# Side-chain changes in a nanobody against a HAAT family ABC transporter protein

The target is the bacterial amino acid/amide ABC transporter ATP-binding protein 2, HAAT family.

Target sequence: MTQPVLELRRLRAGYGHRRILNDISLSVEAGEIVALLGRNGAGKSTTLLAIAGFIADVEGEILLDGRPLTGPAHQRARAGTGLVIKGRSLFGSLSVADNLRLCDLAPAALLDIFPELEPRLGVAAGQLSGGEQQMVAVARALLRRPRVVLLDELTFGLSPAMARRVVDAVVSQSRNEGIAVLAVEQHIHIAERIATHAAIVADGEVKLHLRRDELLARAHEVEAIYLGHALDV

Starting nanobody, numbered sequentially along the chain: EVQLVESGGGLVQPGGSLTLSCAASGSIFKYNPVAWYRQAPGKKRELVAGIDMYLRTIYADSVKGRFTISRDNAKNSVYLQMNSLRAEDTAVYYCAVDRLGPGGSYHWGQGTLVTVSS

Predicted starting complex, target first:
């Protein structure tokens, strides 16, 4: 039996007295990609931030390789988390190469995942296209060989071709390196492309778990959850 | 809406020390890179020091060993400790949250003047 790399047990979280997550329970195995689906405001990004150590008010359990994952974000990153947020967290005034060196990565290592970026290594990150910035941010997270990587709307704002390129890189690295992936997505067709399983979130709770091969067939149930309707059971 | 407020600038003698503070009014600060930049009269704005969300730091060569950047996410604040100050450190110092991607941009404070003069 496989052990999960990441496990959430009744995760609750919020900001001060405002509760955003009420009950998030899920697990991610090595090489597995789990999509966390829901409309904006359902608690998807807060789930990633709580795992990564950026939310102070957290209850329940977060386990990495069966051990409690606690402490501040930099300690969790050393323990094996990676995070790609919408803002990408790159230094725009530093070159691509210097952004990688900041993370103790050789700039040439980027080319193991995205060889097309070779001519961009000396370019300031802020001068890259949005797709190129996302490629650098994703590679930075994956090249550290994390146990789990947390992705916040991986393809947001990308052309279809760039989205496919970035998705293919994540899928390939997850498979080849055994990296567990928890990916926040809003759209079911993106989850169907990248995920092995999906967890559909509304009101800070997981309402439904689906395999990839169920997503399109049961898209009506997912849509009902997005609209706040009760599921037929 | 984010606002950044720099403070701690002033007049100091060569070899002196000064601590700059940057306070943010929102929560975007804690999971984005924050950097100090400076601009002397007639020069381009340049990076002085940066710190990312995992406390990794970078320094311009001209300030390595003399300046230390730190952040306190509980207080939404970043600090620049400047030691062994030199005349060439005279500039307006700016704090910036360096946010890239969709809907992202640099967010700059108003700046704080540091003058190093005998």
């Amino acid at each position: 039996m496989t052990q999960p790399v990441l496990e959430l047990r009744r995760l609750r979280a919020g900001y001060g007295h405002r509760r955003i997550l009420n009950d998030i329970s899920l697990s991610v195995e090595a090489g597995e990609i789990v999509a966390l689906l829901g409309r904006n405001g359902a608690g998807k990004s807060t789930t990633l931030l709580a795992i990564a150590g950026f939310i102070a008010d957290v209850e329940g359990e977060i386990l990495l390789d069966g051990r409690p994952l606690t402490g501040p974000a930099h300690q969790r990153a050393r323990a094996g988390t990676g995070l790609v947020i919408k803002g990408r967290s790159l230094f725009g005034s530093l070159s691509v190469a210097d952004n990688l060196r900041l993370c103790d990565l050789a700039p040439a290592a980027l080319l193991d995942i995205f060889p097309e970026l070779e001519p961009r290594l000396g370019v300031a990150a802020g001068q890259l296209s949005g797709g190129e910035q996302q490629m650098v941010a994703v590679a930075r997270a994956l090249l550290r060989r994390p146990r789990v990587v947390l992705l916040d709307e991986l393809t947001f704002g990308l052309s279809p071709a760039m989205a496919r390129r970035v998705v293919d890189a994540v899928v390939s690295q997850s498979r080849n390196e055994g990296i567990a992936v928890l990916a926040v997505e809003q759209h079911i067709h993106i989850a169907e492309r990248i995920a092995t399983h999906a967890a559909i979130v509304a009101d800070g709770e997981v309402k439904l778990h689906l395999r990839r091969d169920e997503l399109l067939a049961r898209a009506h149930e997912v849509e009902a959850i997005y609209l706040g309707h009760a599921l037929d059971v | 809406e984010v606002q950044l407020v720099e403070s701690g600038g002033g007049l100091v003698q060569p070899g002196g020390s000064l601590t700059l503070s940057c306070a943010a009014s929102g929560s975007i600060f804690k999971y984005n890179p924050v950097a100090w930049y400076r601009q002397a009269p007639g020069k381009k704005r340049e990076l002085v020091a940066g710190i990312d969300m995992y406390l990794r730091t970078i320094y311009a060569d001209s300030v390595k060993g003399r300046f230390t950047i730190s952040r306190d996410n509980a207080k939404n604040s970043v600090y620049l400790q400047m030691n062994s100050l030199r005349a060439e450190d005279t500039a307006v110092y700016y704090c910036a949250v360096d946010r890239l991607g969709p809907g992202g941009s640099y967010h700059w404070g108003q700046g704080t003047l540091v003058t190093v003069s005998s």

All structures here are predicted, and each effect comes from comparing computed interfaces, not from measurement.

(1) The first variant makes the change Tyr31→Val in the binder's CDR1, where the tyrosine rests against target Leu49 and Phe54. It outperforms the starting design in silico and becomes the incumbent, the design on which the next variant is built. Valine keeps Phe54, trades Leu49 for target Ile85, and forms a backbone hydrogen bond to target Ser89. A compact, branched side chain probably fits this hydrophobic patch better than a long aromatic one.

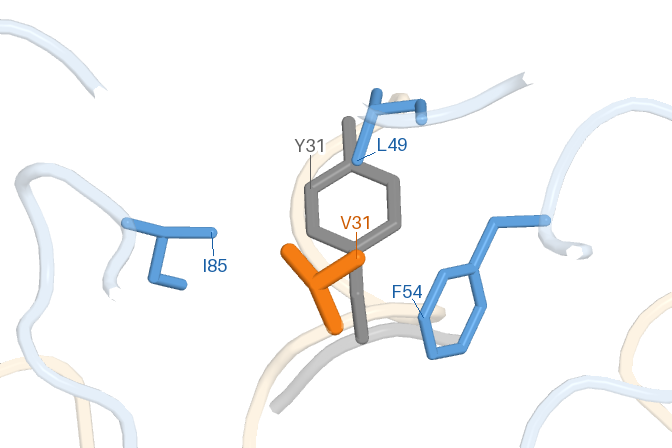
Tyr31→Val beside target Leu49, Phe54 and Ile85, with the old side chain gray, the new one orange and target residues blue. Dashes in these pictures mark polar contacts in a single prediction; only those that persist from model to model count as bonds in the text.

(2) Leu100→Val shortens a CDR3 residue that touches target Leu90, Gly92, Ala125, Gly126 and Gln133 and shares a backbone hydrogen bond with Gly87. The change is predicted to be harmless but brings no gain, so leucine stays. Valine retains only Leu90 and Gln133, while binder Asp52 reaches target Leu102 and binder Asp98 hydrogen-bonds to target Ser93. These gains may offset the losses.

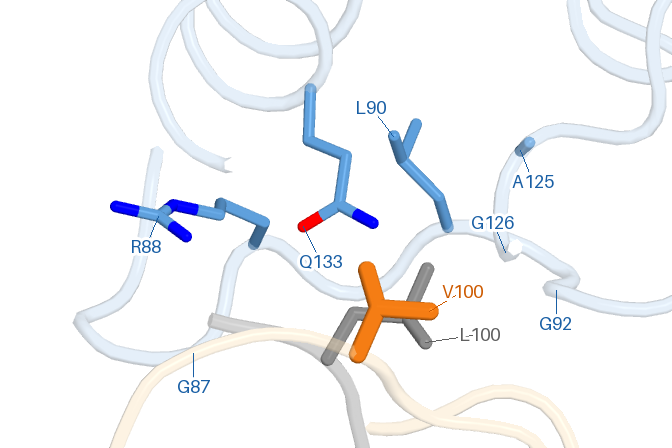
Leu100→Val with target Gly87, Leu90, Gly92, Ala125, Gly126 and Gln133.

(3) Gly101→Glu adds an acidic side chain in CDR3, where the glycine backbone hydrogen-bonds to target Gln133. The calculation is indifferent, and the incumbent stands. Glutamate only grazes Gln133, binder Leu100 loses its links to target Gly87 and Gly126, and binder Tyr106 no longer lies against target Gly92. These contacts apparently contribute little.

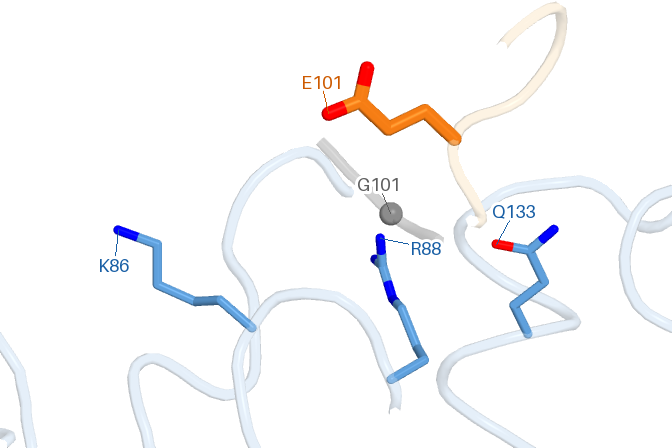
Gly101→Glu near target Lys86, Arg88 and Gln133.

(4) Two CDR3 changes come together, Asp98→Gln and Gly104→Leu. The aspartate touches target Phe91 and hydrogen-bonds to the Gly92 backbone, while the glycine has no stable contact with the target. The pair is favored by the calculation, and both changes are carried forward. Gln98 bonds to the backbone of target Gly87, and Leu104 settles against target Ala125, Gly126 and Gln133, with a backbone hydrogen bond to the last. Binder Tyr37 and Leu100 give up some packing. Added nonpolar contact, removal of an interface charge, or both could explain the gain.

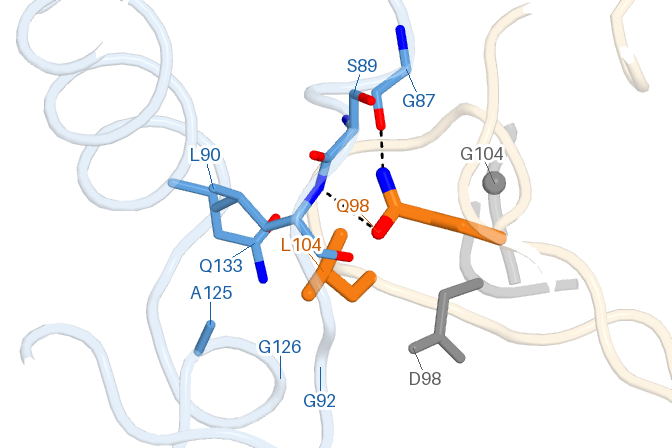
Asp98→Gln and Gly104→Leu with target Gly87, Gly92, Ala125, Gly126 and Gln133.

(5) Val34→Leu enlarges a CDR1 residue that only brushes target Phe91. In silico the variant is level with the incumbent, which is retained. Leucine makes the same marginal contact, and binder Pro33 loses its contact with target Leu90. Position 34 seems to lie too far from the target for one extra carbon to matter.

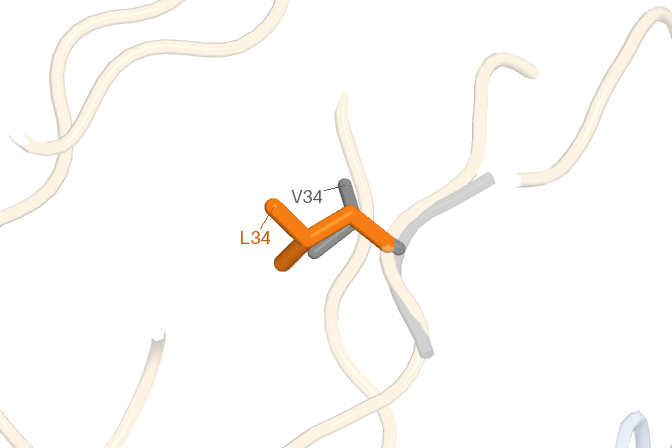
Val34→Leu, with no target residue close enough to be drawn.

(6) Tyr54→Phe removes the hydroxyl from a CDR2 ring that lies against Ala73, His74 and Ala77 in a target helix. This variant underperforms in silico and is dropped. The ring keeps all three partners and adds the target's own Phe54, so the contacts do not explain the result. The hydroxyl may suit a partly water-exposed site beside the histidine.

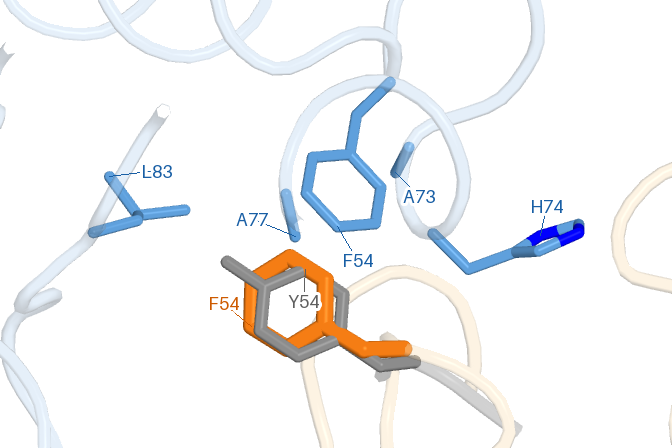
Binder Tyr54→Phe with target Phe54, Ala73, His74 and Ala77.

(7) Asn32→Gln lengthens a CDR1 amide in faint contact with target Ile85, Gly87 and Ser89. The predicted effect is neutral, and asparagine remains. Glutamine finds no lasting partner on the target, and binder Pro33 again slips off target Leu90. The original amide probably adds little to the interface.

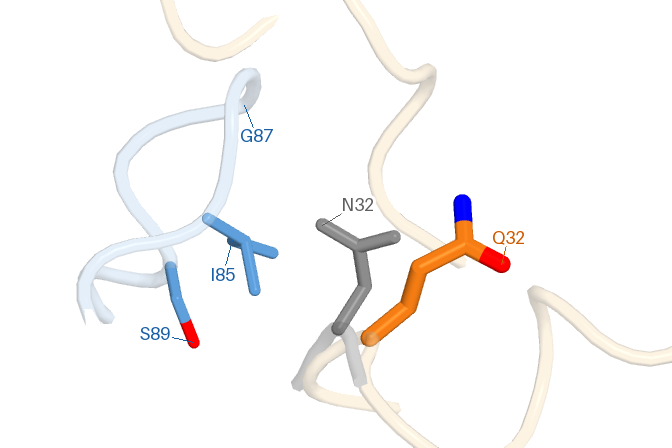
Asn32→Gln near target Ile85, Gly87 and Ser89.

(8) Pro33→Leu replaces the CDR1 residue that sits on target Ser89, Leu90 and Phe91. The change is predicted to be helpful and joins the incumbent. Leucine touches the same three residues, but the surroundings adjust: binder Gln98 gains a hydrogen bond to the Ser89 backbone, binder Leu104 gains target Arg88 and Leu90, and binder Tyr37 loses its bond to target Ser93. A larger hydrophobic side chain, or release from proline's rigid backbone, may seat the binder better along this loop.

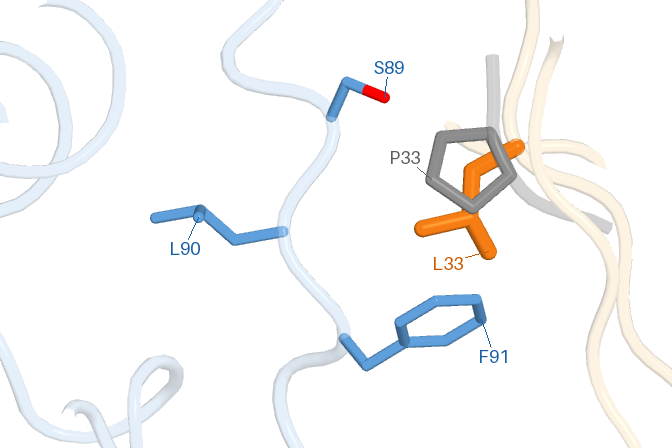
Pro33→Leu with target Ser89, Leu90 and Phe91.

(9) Val31→Leu revisits the CDR1 position that now contacts target Phe54 and Ile85. The calculation strongly disfavors it, so valine stays. Leucine touches target Leu49 and Phe54 and misses Ile85, just as tyrosine did, and binder Asp52 loses target Phe91. Both larger residues fare worse than valine, which suggests that size and shape matter here beyond hydrophobicity alone.

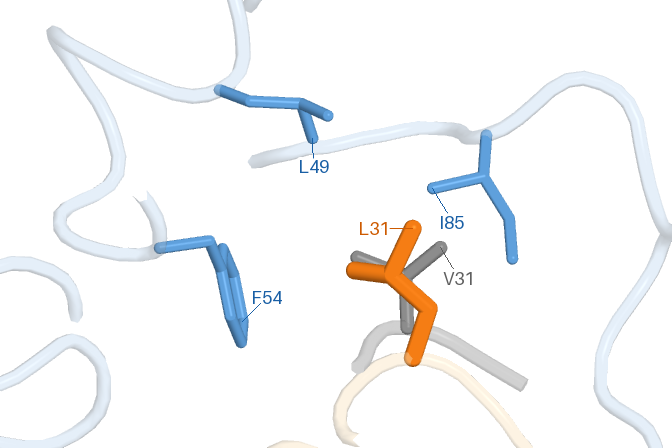
Val31→Leu with target Leu49, Phe54 and Ile85.

(10) Ser105→Lys puts a positive charge at a CDR3 position with no consistent target contact. It is predicted to be harmless, without benefit, and is not adopted. Lysine also fails to engage the target, probably because it faces solvent.

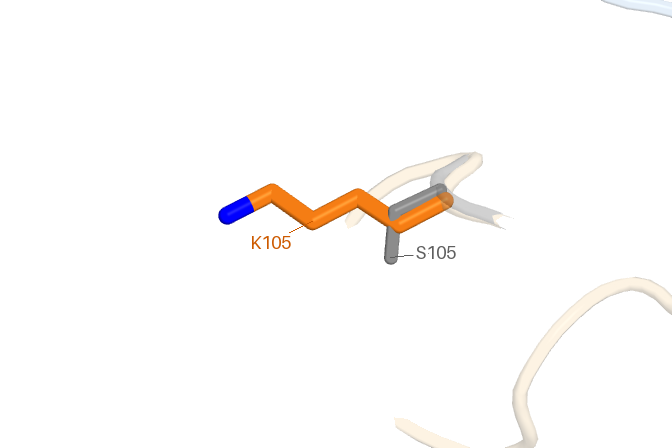
Ser105→Lys, with no target residue near enough to show.

(11) Gly50→Phe in CDR2 is paired with Pro102→Ile in CDR3. The glycine lies just within reach of target Phe91, and the proline rests on target Phe156. The variant underperforms by a wide margin in silico and is discarded. The binder can no longer be placed reliably on the target, so there are no new contacts to interpret. A bulky ring may crowd the interface, or losing proline may reshape CDR3, but neither change is tested alone.

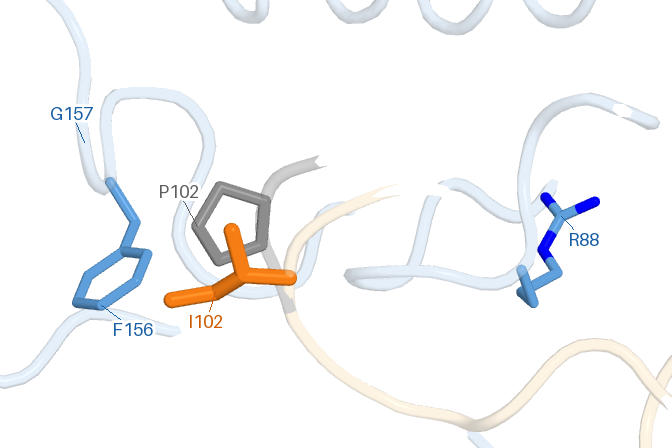
Pro102→Ile with target Arg88, Phe156 and Gly157.

(12) Met53→Asp alters a CDR2 side chain that nestles against target Phe54 and Leu83. The change is predicted to be very harmful, and methionine is kept. No dependable arrangement of the complex emerges. The likely reason is that a short, charged carboxylate is costly to strip of water and cannot replace methionine against two nonpolar partners.

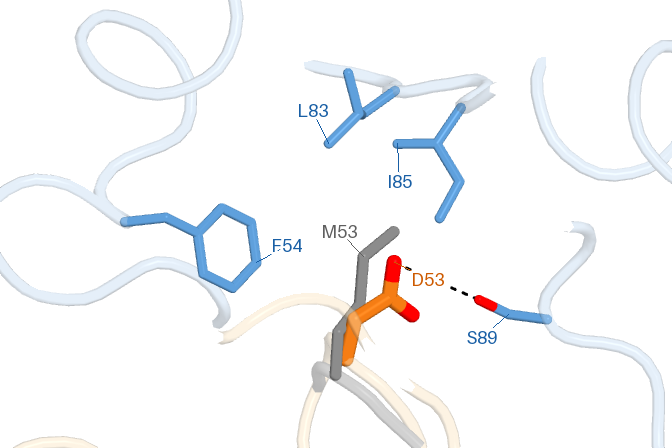
Met53→Asp with target Phe54, Leu83, Ile85 and Ser89.

(13) Lys30→Pro in CDR1 accompanies Gln98→Thr in CDR3. The lysine leans on target Phe54, and the glutamine now hydrogen-bonds to the backbone of target Ser89 and Leu90. The pair is disfavored by the calculation, leaving the incumbent in place. Proline still touches Phe54, but threonine loses both bonds and scarcely reaches Leu90. Binder Ile58 also leaves target Leu102, although binder Tyr37 and Tyr106 gain hydrogen bonds. Threonine may be too short for this site, though a penalty from proline cannot be excluded.

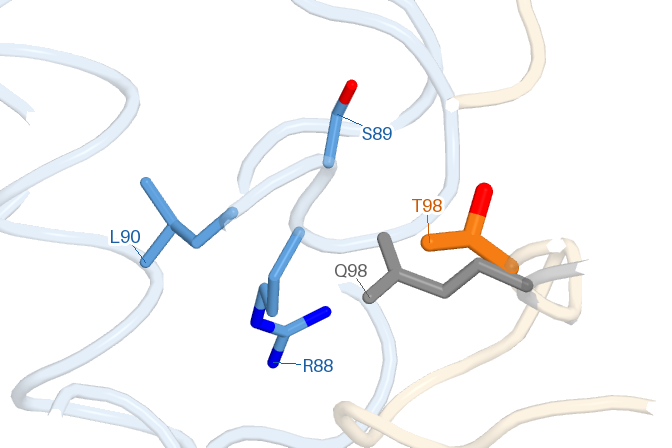
Gln98→Thr with target Arg88, Ser89 and Leu90.

(14) Leu104→Ile moves the branch point of a CDR3 side chain that contacts target Arg88, Leu90, Ala125 and Gln133. The two designs perform about equally in silico, so leucine remains. Isoleucine keeps those partners and adds target Gly92, suggesting that this site accepts either aliphatic shape.

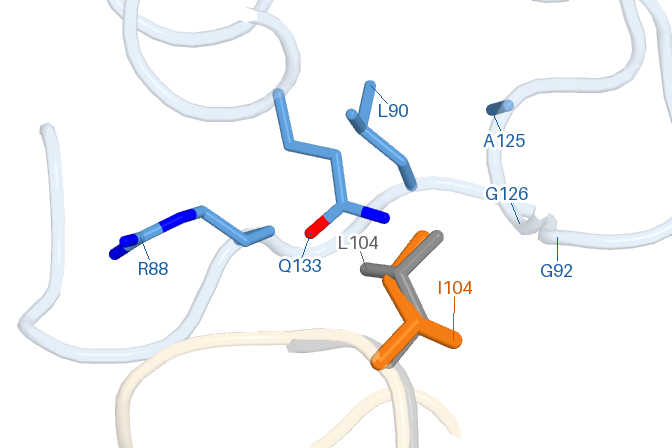
Leu104→Ile with target Arg88, Leu90, Gly92, Ala125 and Gln133.

The best design overall is variant 8, which carries Tyr31→Val, Pro33→Leu, Asp98→Gln and Gly104→Leu. It far outperforms the starting nanobody in silico, and its interface is predicted with confidence.

Final sequence: EVQLVESGGGLVQPGGSLTLSCAASGSIFKVNLVAWYRQAPGKKRELVAGIDMYLRTIYADSVKGRFTISRDNAKNSVYLQMNSLRAEDTAVYYCAVQRLGPGLSYHWGQGTLVTVSS

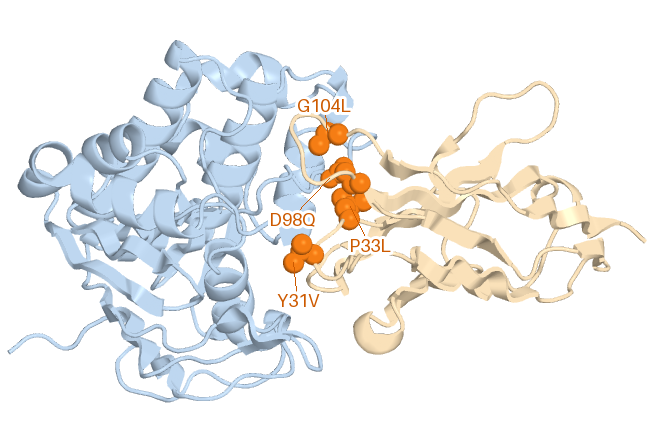
The whole final complex, with the target pale blue, the binder pale orange and side chains that differ from the start as orange spheres.

For this target, the predictions favor a largely hydrophobic binder surface with closely fitted side chains. The target patch of Phe54, Leu83 and Ile85 is best met by a small, branched valine at binder position 31 and a nonpolar methionine at 53, with Lys30 alongside. Against the target helix bearing His74, tyrosine is preferred to phenylalanine at binder position 54.

Along the target loop from Arg88 to Phe91, the calculation favors leucine at binder position 33. It also favors, as a pair, a glutamine at 98 that reaches the target backbone and an aliphatic residue at 104, either leucine or isoleucine. Binder Pro102 covers target Phe156. Binder Asp52, Arg56 and Ile58 complete the modelled interface, though their preferences are untested.

The predictions argue against larger residues at binder position 31, aspartate at 53, and the combinations of Phe50 with Ile102 and Pro30 with Thr98. The changes tried at 32, 34, 100, 101 and 105 make little computed difference.